# Design review: a helical minibinder for a DUF3240 domain-containing protein

The site on this DUF3240 domain-containing protein from Alphaproteobacteria posed a problem of mixed chemistry. Arginines and acidic residues lay among small aliphatic and polar side chains, so a binder had to cover a surface that was neither uniformly greasy nor of a single charge.

Target sequence: MPDLLLTFHCAIRDVEAVVEALRSIAQAPIHIREEAVRGRDFSDARTAEQVTGNLRRSAIELIVADATLDEVVRAVTDSRHEQPVRWRALSVVHRGRIA

Starting binder: SAKEILELGERFSDIVQKFMKDPNAEDPKEAIKDGKEVLNLYKELWIKLMKAKKTPKNIKKIKRLMKQIKKDTKSDKKVIKRQKKILAALQ

Here is the predicted structure of the unmutated complex.
């Protein structure tokens, strides 16, 4: 069963809650980046984001074993995040480390 | 008054980002101050939206934004209340 690249998109203020939940159940390195989001549907946007048209989100990413997917998603679901968290999983065809 | 709303947006972006980034701020007094400023900006924006000329083109956006102000006001009041409890415990 292939490993999965798991990405969570959350509000900036929820990064700490999501990372804490992930670290409690996974050993994999967690990669974090901030993204600007554009689009017509700002359903998750707060007042300031709607007024300015500037929606920002954090992408929190790690590779997990397929068998652990449900447990990892459950941990984030149960975290103390305050805003909705969107997520996706992509199959990892190959991976490696080059020294 | 599009310019006024844009200027409010810039103030929103700075102060809301600061308030939201560290909701468990090392200094609860600073967090409470910032939160009160955010609530005042919500009130100011609400008044401007109430006074704005409603047209078929903008009415849906105005209603949507006013609904979001209500949600964020409630959420941010909870954050301020938590910071006040933290401050009281330190004294």
């Amino acid at each position: 069963m292939p490993d999965l690249l798991l990405t969570f998109h959350c509000a900036i203020r929820d990064v700490e809650a999501v990372v804490e939940a992930l670290r409690s159940i996974a050993q994999a390195p967690i990669h974090i980046r901030e993204e600007a989001v554009r689009g017509r549907d700002f359903s998750d946007a707060r007042t300031a984001e709607q007024v300015t048209g500037n929606l920002r989100r954090s992408a929190i990413e790690l590779i997990v074993a397929d068998a652990t997917l449900d447990e990892v998603v459950r941990a984030v679901t149960d975290s103390r995040h305050e805003q909705p968290v969107r997520w996706r999983a992509l199959s990892v065809v190959h991976r490696g480390r080059i020294a | 008054s599009a310019k006024e709303i844009l200027e409010l947006g810039e103030r929103f972006s700075d102060i809301v980002q600061k308030f939201m980034k560290d909701p468990n701020a090392e200094d609860p007094k600073e967090a409470i101050k910032d939160g009160k400023e955010v609530l005042n900006l919500y009130k100011e924006l609400w008044i401007k939206l109430m006074k704005a000329k409603k047209t078929p083109k903008n009415i849906k956006k105005i209603k949507r934004l006013m609904k979001q102000i209500k949600k964020d006001t409630k959420s941010d009041k909870k954050v301020i209340k938590r910071q006040k409890k933290i401050l009281a415990a330190l004294q």

At the start, binder Phe12 and Val16 in helix 1 lay against target Ala48, and Tyr42 in helix 2 hydrogen-bonded to target Arg46. In helix 3, Leu65, Gln68, Ile69 and Asp72 lined the target stretch from Ala45 to Val51, while Asp76 paired with target Arg13 and Arg46.

All structures and outcomes were computed, and none was confirmed by experiment. Every substitution was made in the binder, on the best sequence so far, called the working design.

## 1. Arg64Phe

Should the binder carry Arg64Phe, the prediction ran, its affinity would fall. Arg64 in helix 3 had only grazed target Gln50, and the phenylalanine could not be placed reliably, so the contacts did not explain the loss. Arg64 stayed.

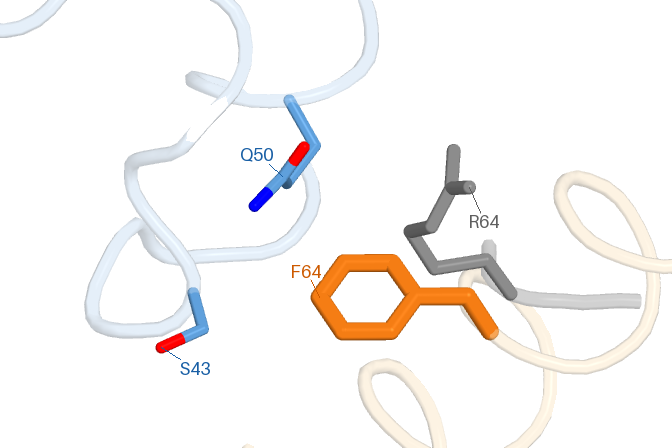
Arg64Phe, with the old side chain in gray, the new one in orange, and target Ser43 and Gln50 in blue. The close-ups each come from a single predicted structure, whose polar contacts are dashed; the text follows the consensus of the predictions, so the two can differ.

## 2. Gln17Tyr and Met20Asp

It seemed that Gln17Tyr with Met20Asp left predicted affinity higher. In helix 1, Gln17 had made no lasting contact, whereas the tyrosine lay against target Ile12, Glu34 and Arg56 and hydrogen-bonded to Glu34. Met20 had only brushed target Arg13, but the aspartate touched Ile12 and formed salt bridges with Arg13 and Arg46.

Nearby, binder Lys21 paired with target Glu34, and binder Pro23 and Asn24 reached target Glu16. A broad ring and an acid between two arginines both plausibly helped, though this variant could not separate them. Both were carried forward.

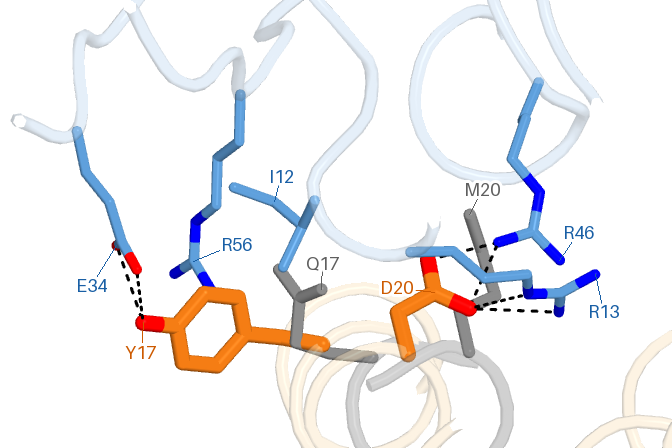
Gln17Tyr and Met20Asp with target Ile12, Arg13, Glu34, Arg46 and Arg56.

## 3. Pro23Leu

When Pro23Leu was modeled, the complex was stabilized. This helix 1 position shifted its contact from target Glu16 to Arg13, and binder Asn24 traded its earlier hydrogen bond with target Glu16 for bonds to the backbone of Val15 and Glu16.

Leucine may have suited the arginine's aliphatic stem, or removing proline may have freed the backbone. Hydrogen bonds from binder Tyr42 to target Arg46 and from binder Ser75 to target Glu82 were lost, but Leu23 joined the working design.

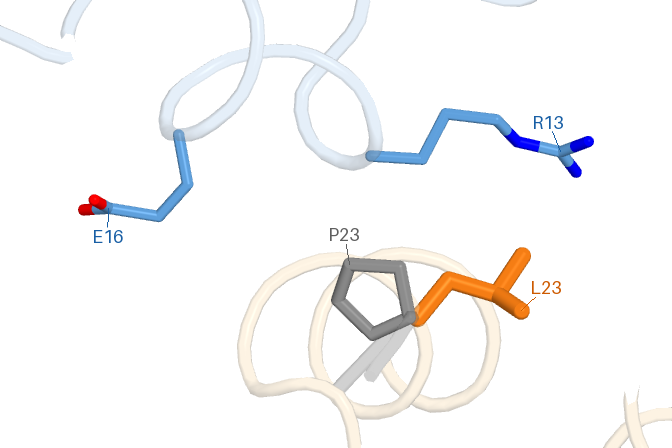
Pro23Leu with target Arg13 and Glu16.

## 4. Asn24His and Leu45Phe

Versus the working design, the variant with Asn24His and Leu45Phe was predicted to be a far weaker binder. Histidine still touched target Val15 and Glu16 but lacked asparagine's hydrogen bonds to their backbone. In helix 2, Phe45 pressed on target Thr47 and Val51, which leucine had scarcely reached, while binder Tyr42 and Leu65 lost contact with Thr47. Missing bonds, crowding or both could have been responsible, and neither substitution was kept.

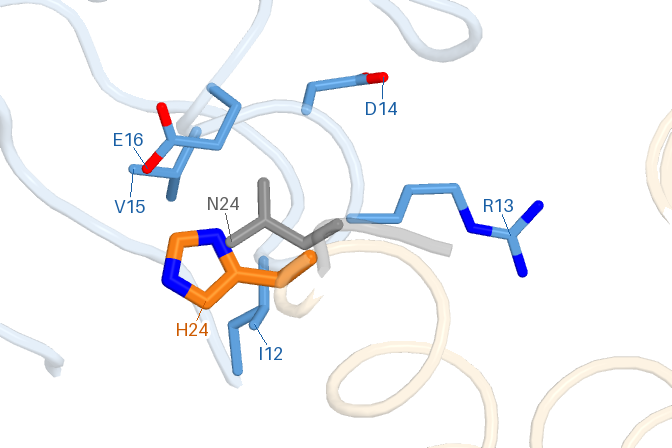
Asn24His with target residues Ile12 through Glu16.

## 5. Glu10Gly and Leu23Tyr

Glu10Gly with Leu23Tyr was scored against the working design, and its predicted binding was judged worse. Tyr23 kept the contact with target Arg13 and added a hydrogen bond to target Glu82, while Gly10 lost only a faint touch on target Thr52. These contacts did not explain the decline, although glycine could have loosened helix 1. The pair was dropped.

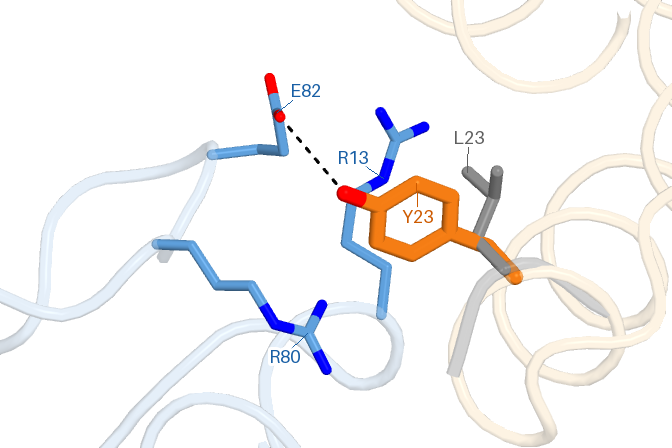
Leu23Tyr with target Arg13, Arg80 and Glu82.

## 6. Asp20Met

Should the binder carry Asp20Met, its affinity would be expected to fall sharply. Methionine lay against target Ile12, Arg13 and Arg46 but could not replace the salt bridges, and binder Asp76 switched from target Arg13 to Arg46. This reversal isolated position 20 and suggested that its charge mattered more than its bulk. Asp20 stayed.

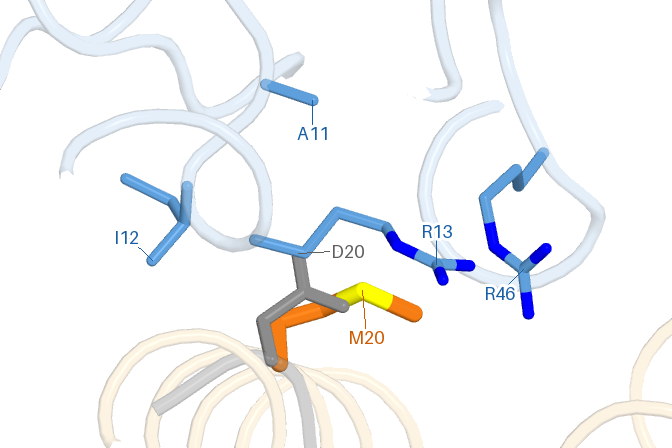
Asp20Met with target Ala11, Ile12, Arg13 and Arg46.

## 7. Leu23Glu

It appeared that Leu23Glu left computed affinity far lower. The glutamate gave up leucine's packing against target Arg13 and sat near target Glu82, where repulsion was likely. Binder Asn24 also lost its hold on target Arg13 and the Val15 backbone, and binder Glu26 lost its salt bridge to target Arg80. Leucine was retained.

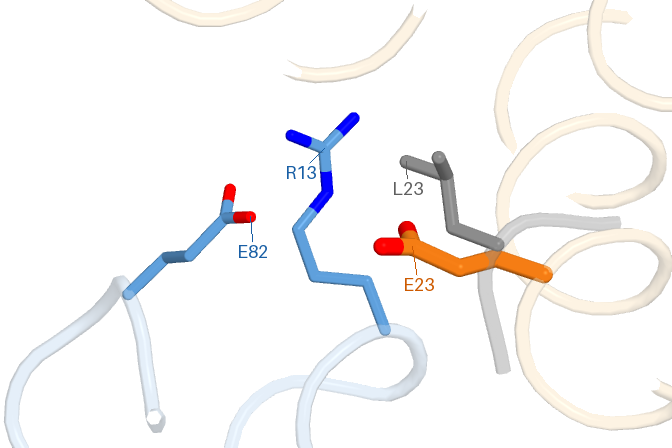
Leu23Glu with target Arg13 and Glu82.

## 8. Tyr17Arg

When Tyr17Arg was modeled, the complex was destabilized. Arginine formed a salt bridge with target Glu34, but it brought a positive charge close to target Arg56 and no longer covered Ile12. Binder Lys21 lost its contacts with target Ile12 and Glu34 as well. The neutral tyrosine apparently suited this patch of opposing charges better, and it stayed.

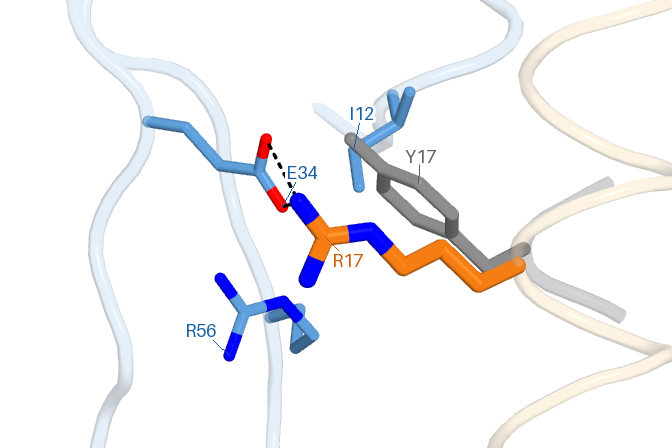
Tyr17Arg with target Ile12, Glu34 and Arg56.

## 9. Glu10Leu

Versus the working design, Glu10Leu was predicted to bind about equally well. Leucine settled against target Thr52, which glutamate had only skimmed, but this extra contact from helix 1 seemed to count for little. Glu10 remained.

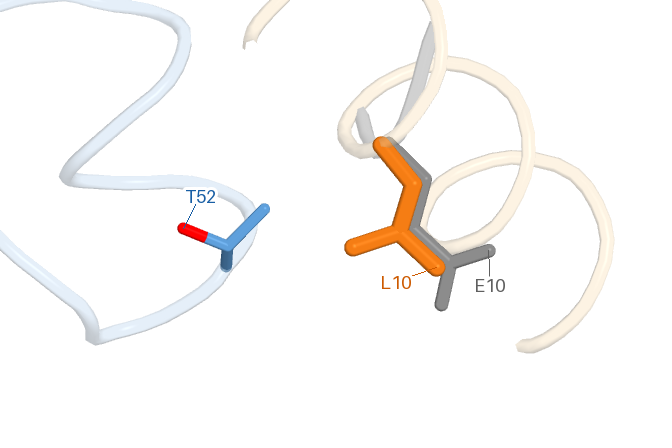
Glu10Leu with target Thr52.

## 10. Gln68Ala and Val79Leu

Scored against the working design, Gln68Ala with Val79Leu was judged worse in predicted binding. In helix 3, Gln68 had lain across target Arg46, Thr47 and Gln50, hydrogen-bonding to the last. Alanine offered only a backbone hydrogen bond to Thr47, and binder Leu65 lost its contact with that residue. Leu79 met target Glu82 more fully than valine had. The truncation was a plausible but unisolated cause, and both substitutions were set aside.

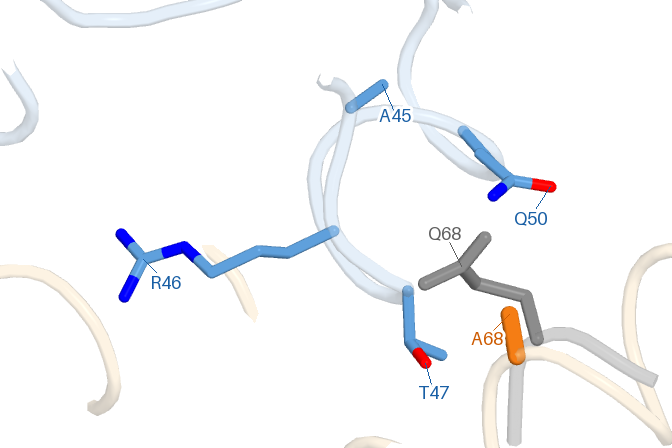
Gln68Ala with target Ala45, Arg46, Thr47 and Gln50.

## 11. Phe12Leu

Should the binder carry Phe12Leu, its affinity would be expected to rise. Leucine touched the same target residues as phenylalanine, Thr47 and Ala48, while binder Asp14 gained a salt bridge to target Arg56. The smaller side chain may have let helix 1 seat more comfortably, though the local contacts did not show why. Leu12 was carried forward.

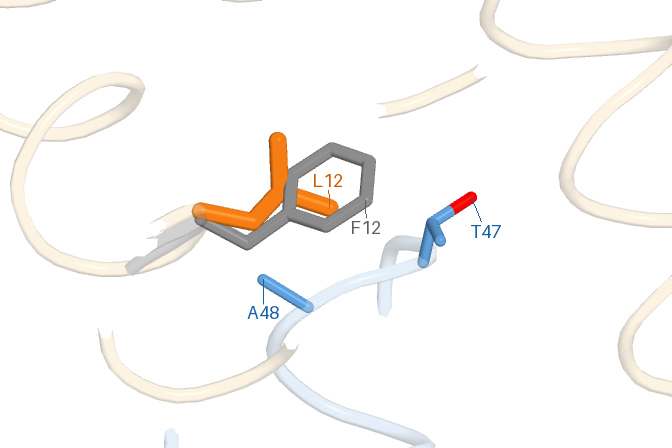
Phe12Leu with target Thr47 and Ala48.

## 12. Arg64Lys and Ile69Leu

It seemed that Arg64Lys with Ile69Leu left predicted affinity about where it was. Lysine preserved the salt bridge that Arg64 by then made with target Asp41. Leu69 stayed against target Thr47 and added a backbone hydrogen bond to it, while binder Leu12 and Gln68 lost their packing there. These conservative helix 3 changes may have traded one contact for another, and neither was adopted.

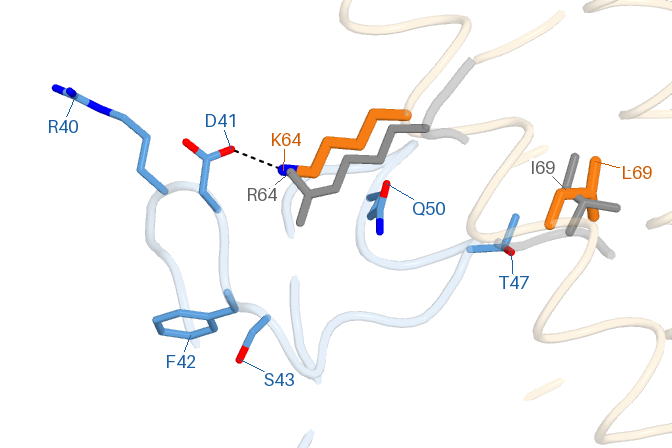
Arg64Lys and Ile69Leu with target Arg40, Asp41, Thr47 and Gln50.

## 13. Gly9Trp and Leu65His

When Gly9Trp and Leu65His were modeled together, the complex was greatly destabilized. In helix 1, tryptophan pressed on target Ala48 and Val51, which glycine had hardly touched. His65 left target Thr47 and hydrogen-bonded to Gln50, while binder Gln68 lost its own bond to that residue and binder Asp14 parted from target Arg56. Excess bulk at position 9 or polarity at position 65 could each have hurt. Neither was kept.

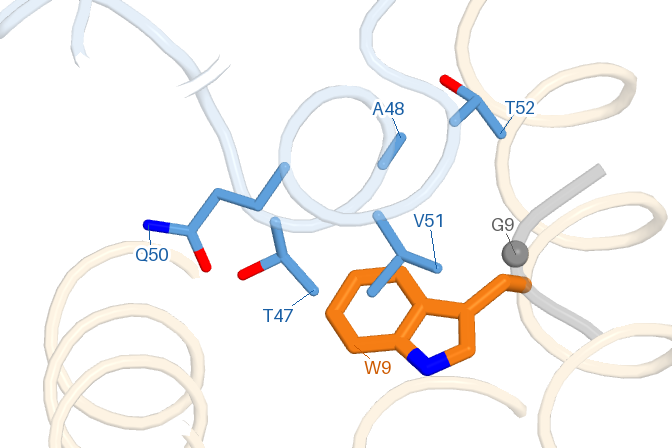
Gly9Trp with target Thr47, Ala48, Gln50, Val51 and Thr52.

## 14. Arg64Trp and Arg82Glu

Versus the working design, the variant with Arg64Trp and Arg82Glu was predicted to be the weaker binder. Helix 3 lost two salt bridges, from binder Arg64 to target Asp41 and from binder Arg82 to target Glu82. The tryptophan only grazed target Gln50, the new glutamate found no steady partner, and binder Gln68 shifted from target Gln50 to the Ala45 backbone. The cost could not be assigned to either substitution, and both arginines stayed.

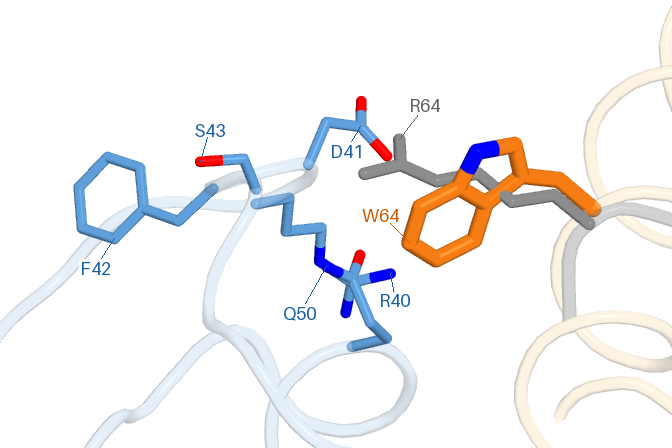
Arg64Trp with target Arg40, Asp41, Phe42, Ser43 and Gln50.

## 15. Asp20Met

Asp20Met was scored again, now against the working design carrying Leu12, and its predicted binding was judged worse. Methionine kept contact with target Ile12 and Arg13 but lost both salt bridges. Binder Tyr42, Asp72 and Asp76 picked up polar contacts with target Arg46, apparently without making up the deficit. Asp20 was again retained.

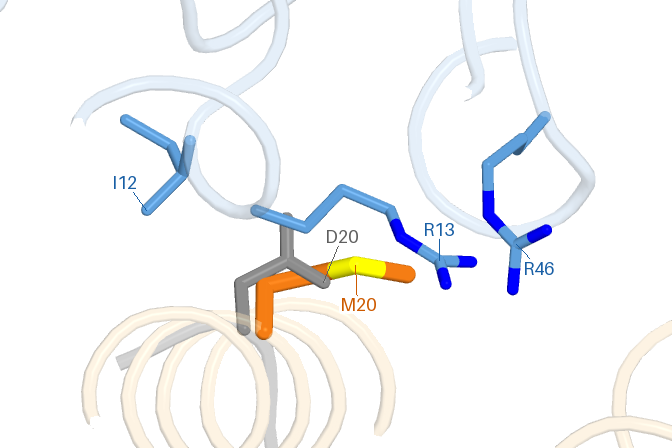
Asp20Met with target Ile12, Arg13 and Arg46.

## 16. Lys61Trp

Should the binder carry Lys61Trp, its affinity would be expected to hold roughly steady. The substitution removed a helix 3 positive charge near target Arg40, but the ring only brushed target Gln50 and Val51. Any repulsion had probably been mild, and Lys61 remained.

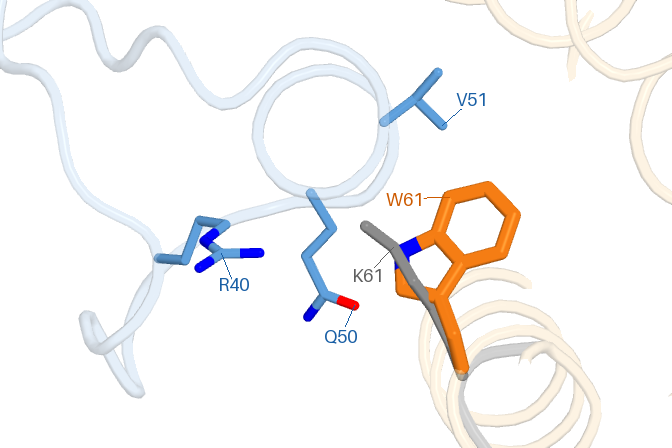
Lys61Trp with target Arg40, Gln50 and Val51.

## 17. Asn24Glu

It appeared that Asn24Glu left computed affinity lower. Glutamate touched target Val15 but lost the hydrogen bonds to the Val15 and Glu16 backbone. Binder Asp14 and Lys21 also lost contacts with target Arg56 and Ile12, respectively. Asparagine's short amide, able both to donate and to accept, probably fitted that backbone better than glutamate or histidine did. It stayed.

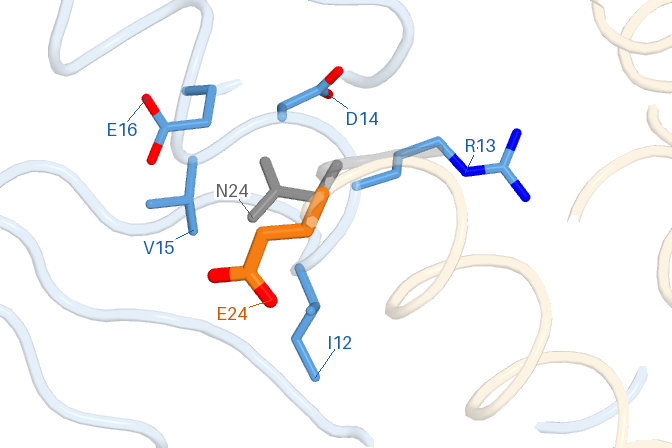
Asn24Glu with target residues Ile12 through Glu16.

## 18. Gln68Arg

When Gln68Arg was modeled, the stability of the complex was essentially unaffected. Arginine still lay against target Arg46 and Gln50, and it hydrogen-bonded to the Ala45 backbone instead of Gln50. Either long polar side chain seemed able to serve, and Gln68 was kept.

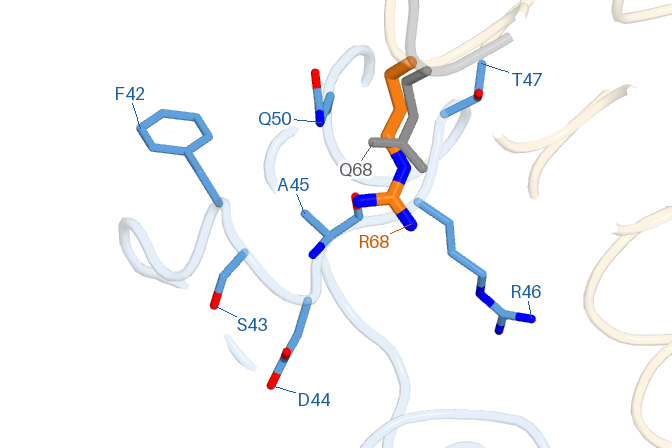
Gln68Arg with target Ala45, Arg46, Thr47 and Gln50.

## 19. Arg64Asn

Versus the working design, Arg64Asn was predicted to be about as good a binder. Asparagine lost the salt bridge to target Asp41 and scarcely reached Gln50, while binder Lys61 no longer sat close to target Arg40. The bridge was either of little value or offset by that relief. Arg64 remained.

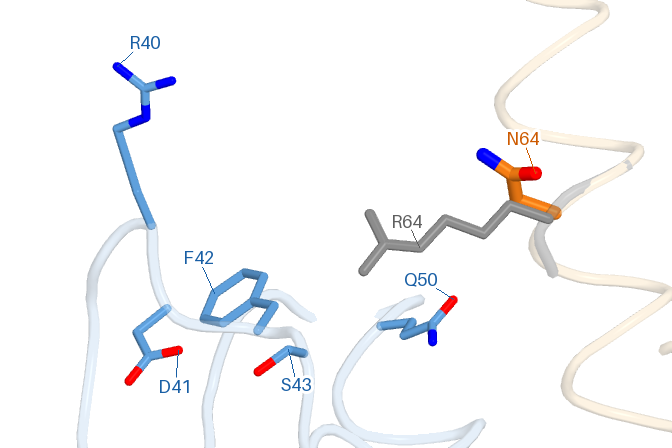
Arg64Asn with target Arg40, Asp41, Phe42, Ser43 and Gln50.

## The final design and what the target favored

The best design carried Phe12Leu, Gln17Tyr, Met20Asp and Pro23Leu, all in helix 1. It was predicted to bind far better than the start, and its interface was modeled with confidence.

Final binder: SAKEILELGERLSDIVYKFDKDLNAEDPKEAIKDGKEVLNLYKELWIKLMKAKKTPKNIKKIKRLMKQIKKDTKSDKKVIKRQKKILAALQ

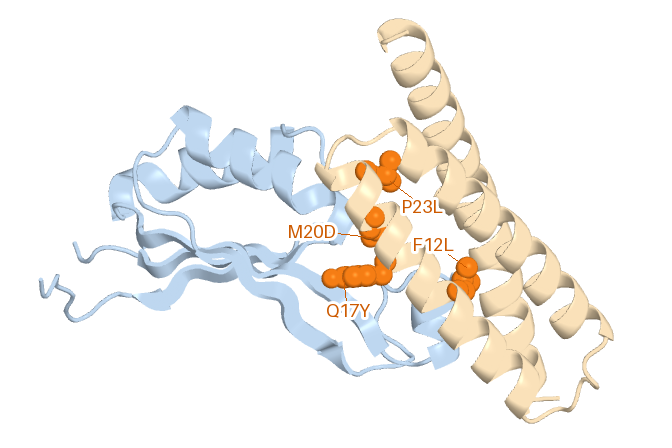
The final complex, with the target in pale blue, the binder in pale orange and the side chains that differ from the start as orange spheres.

The predictions favored a helix 1 matched to the target surface around Ile12 and Arg13. Binder position 20 called for an acid between target Arg13 and Arg46, and position 17 for a neutral, hydrogen-bonding ring across target Ile12, Glu34 and Arg56. Asparagine was preferred at position 24, against the target backbone, and leucine at positions 23 and 12, against target Arg13 and the Thr47 and Ala48 pair, respectively.

In helix 3, the favored designs kept aliphatic residues at positions 65 and 69 and a long polar one at 68, though much of that evidence came from paired substitutions. Binder Asp72 and Asp76 made polar contacts but were never varied. Positions 10, 61 and 64 tolerated some change.

The predictions argued against removing the charge of binder Asp20, placing glutamate at 23 or 24, or placing arginine at 17. Aromatic residues at 64 were also disfavored, as were, less certainly, bulky rings at binder positions 9 and 45, facing the target's small Thr47, Ala48 and Val51 side chains.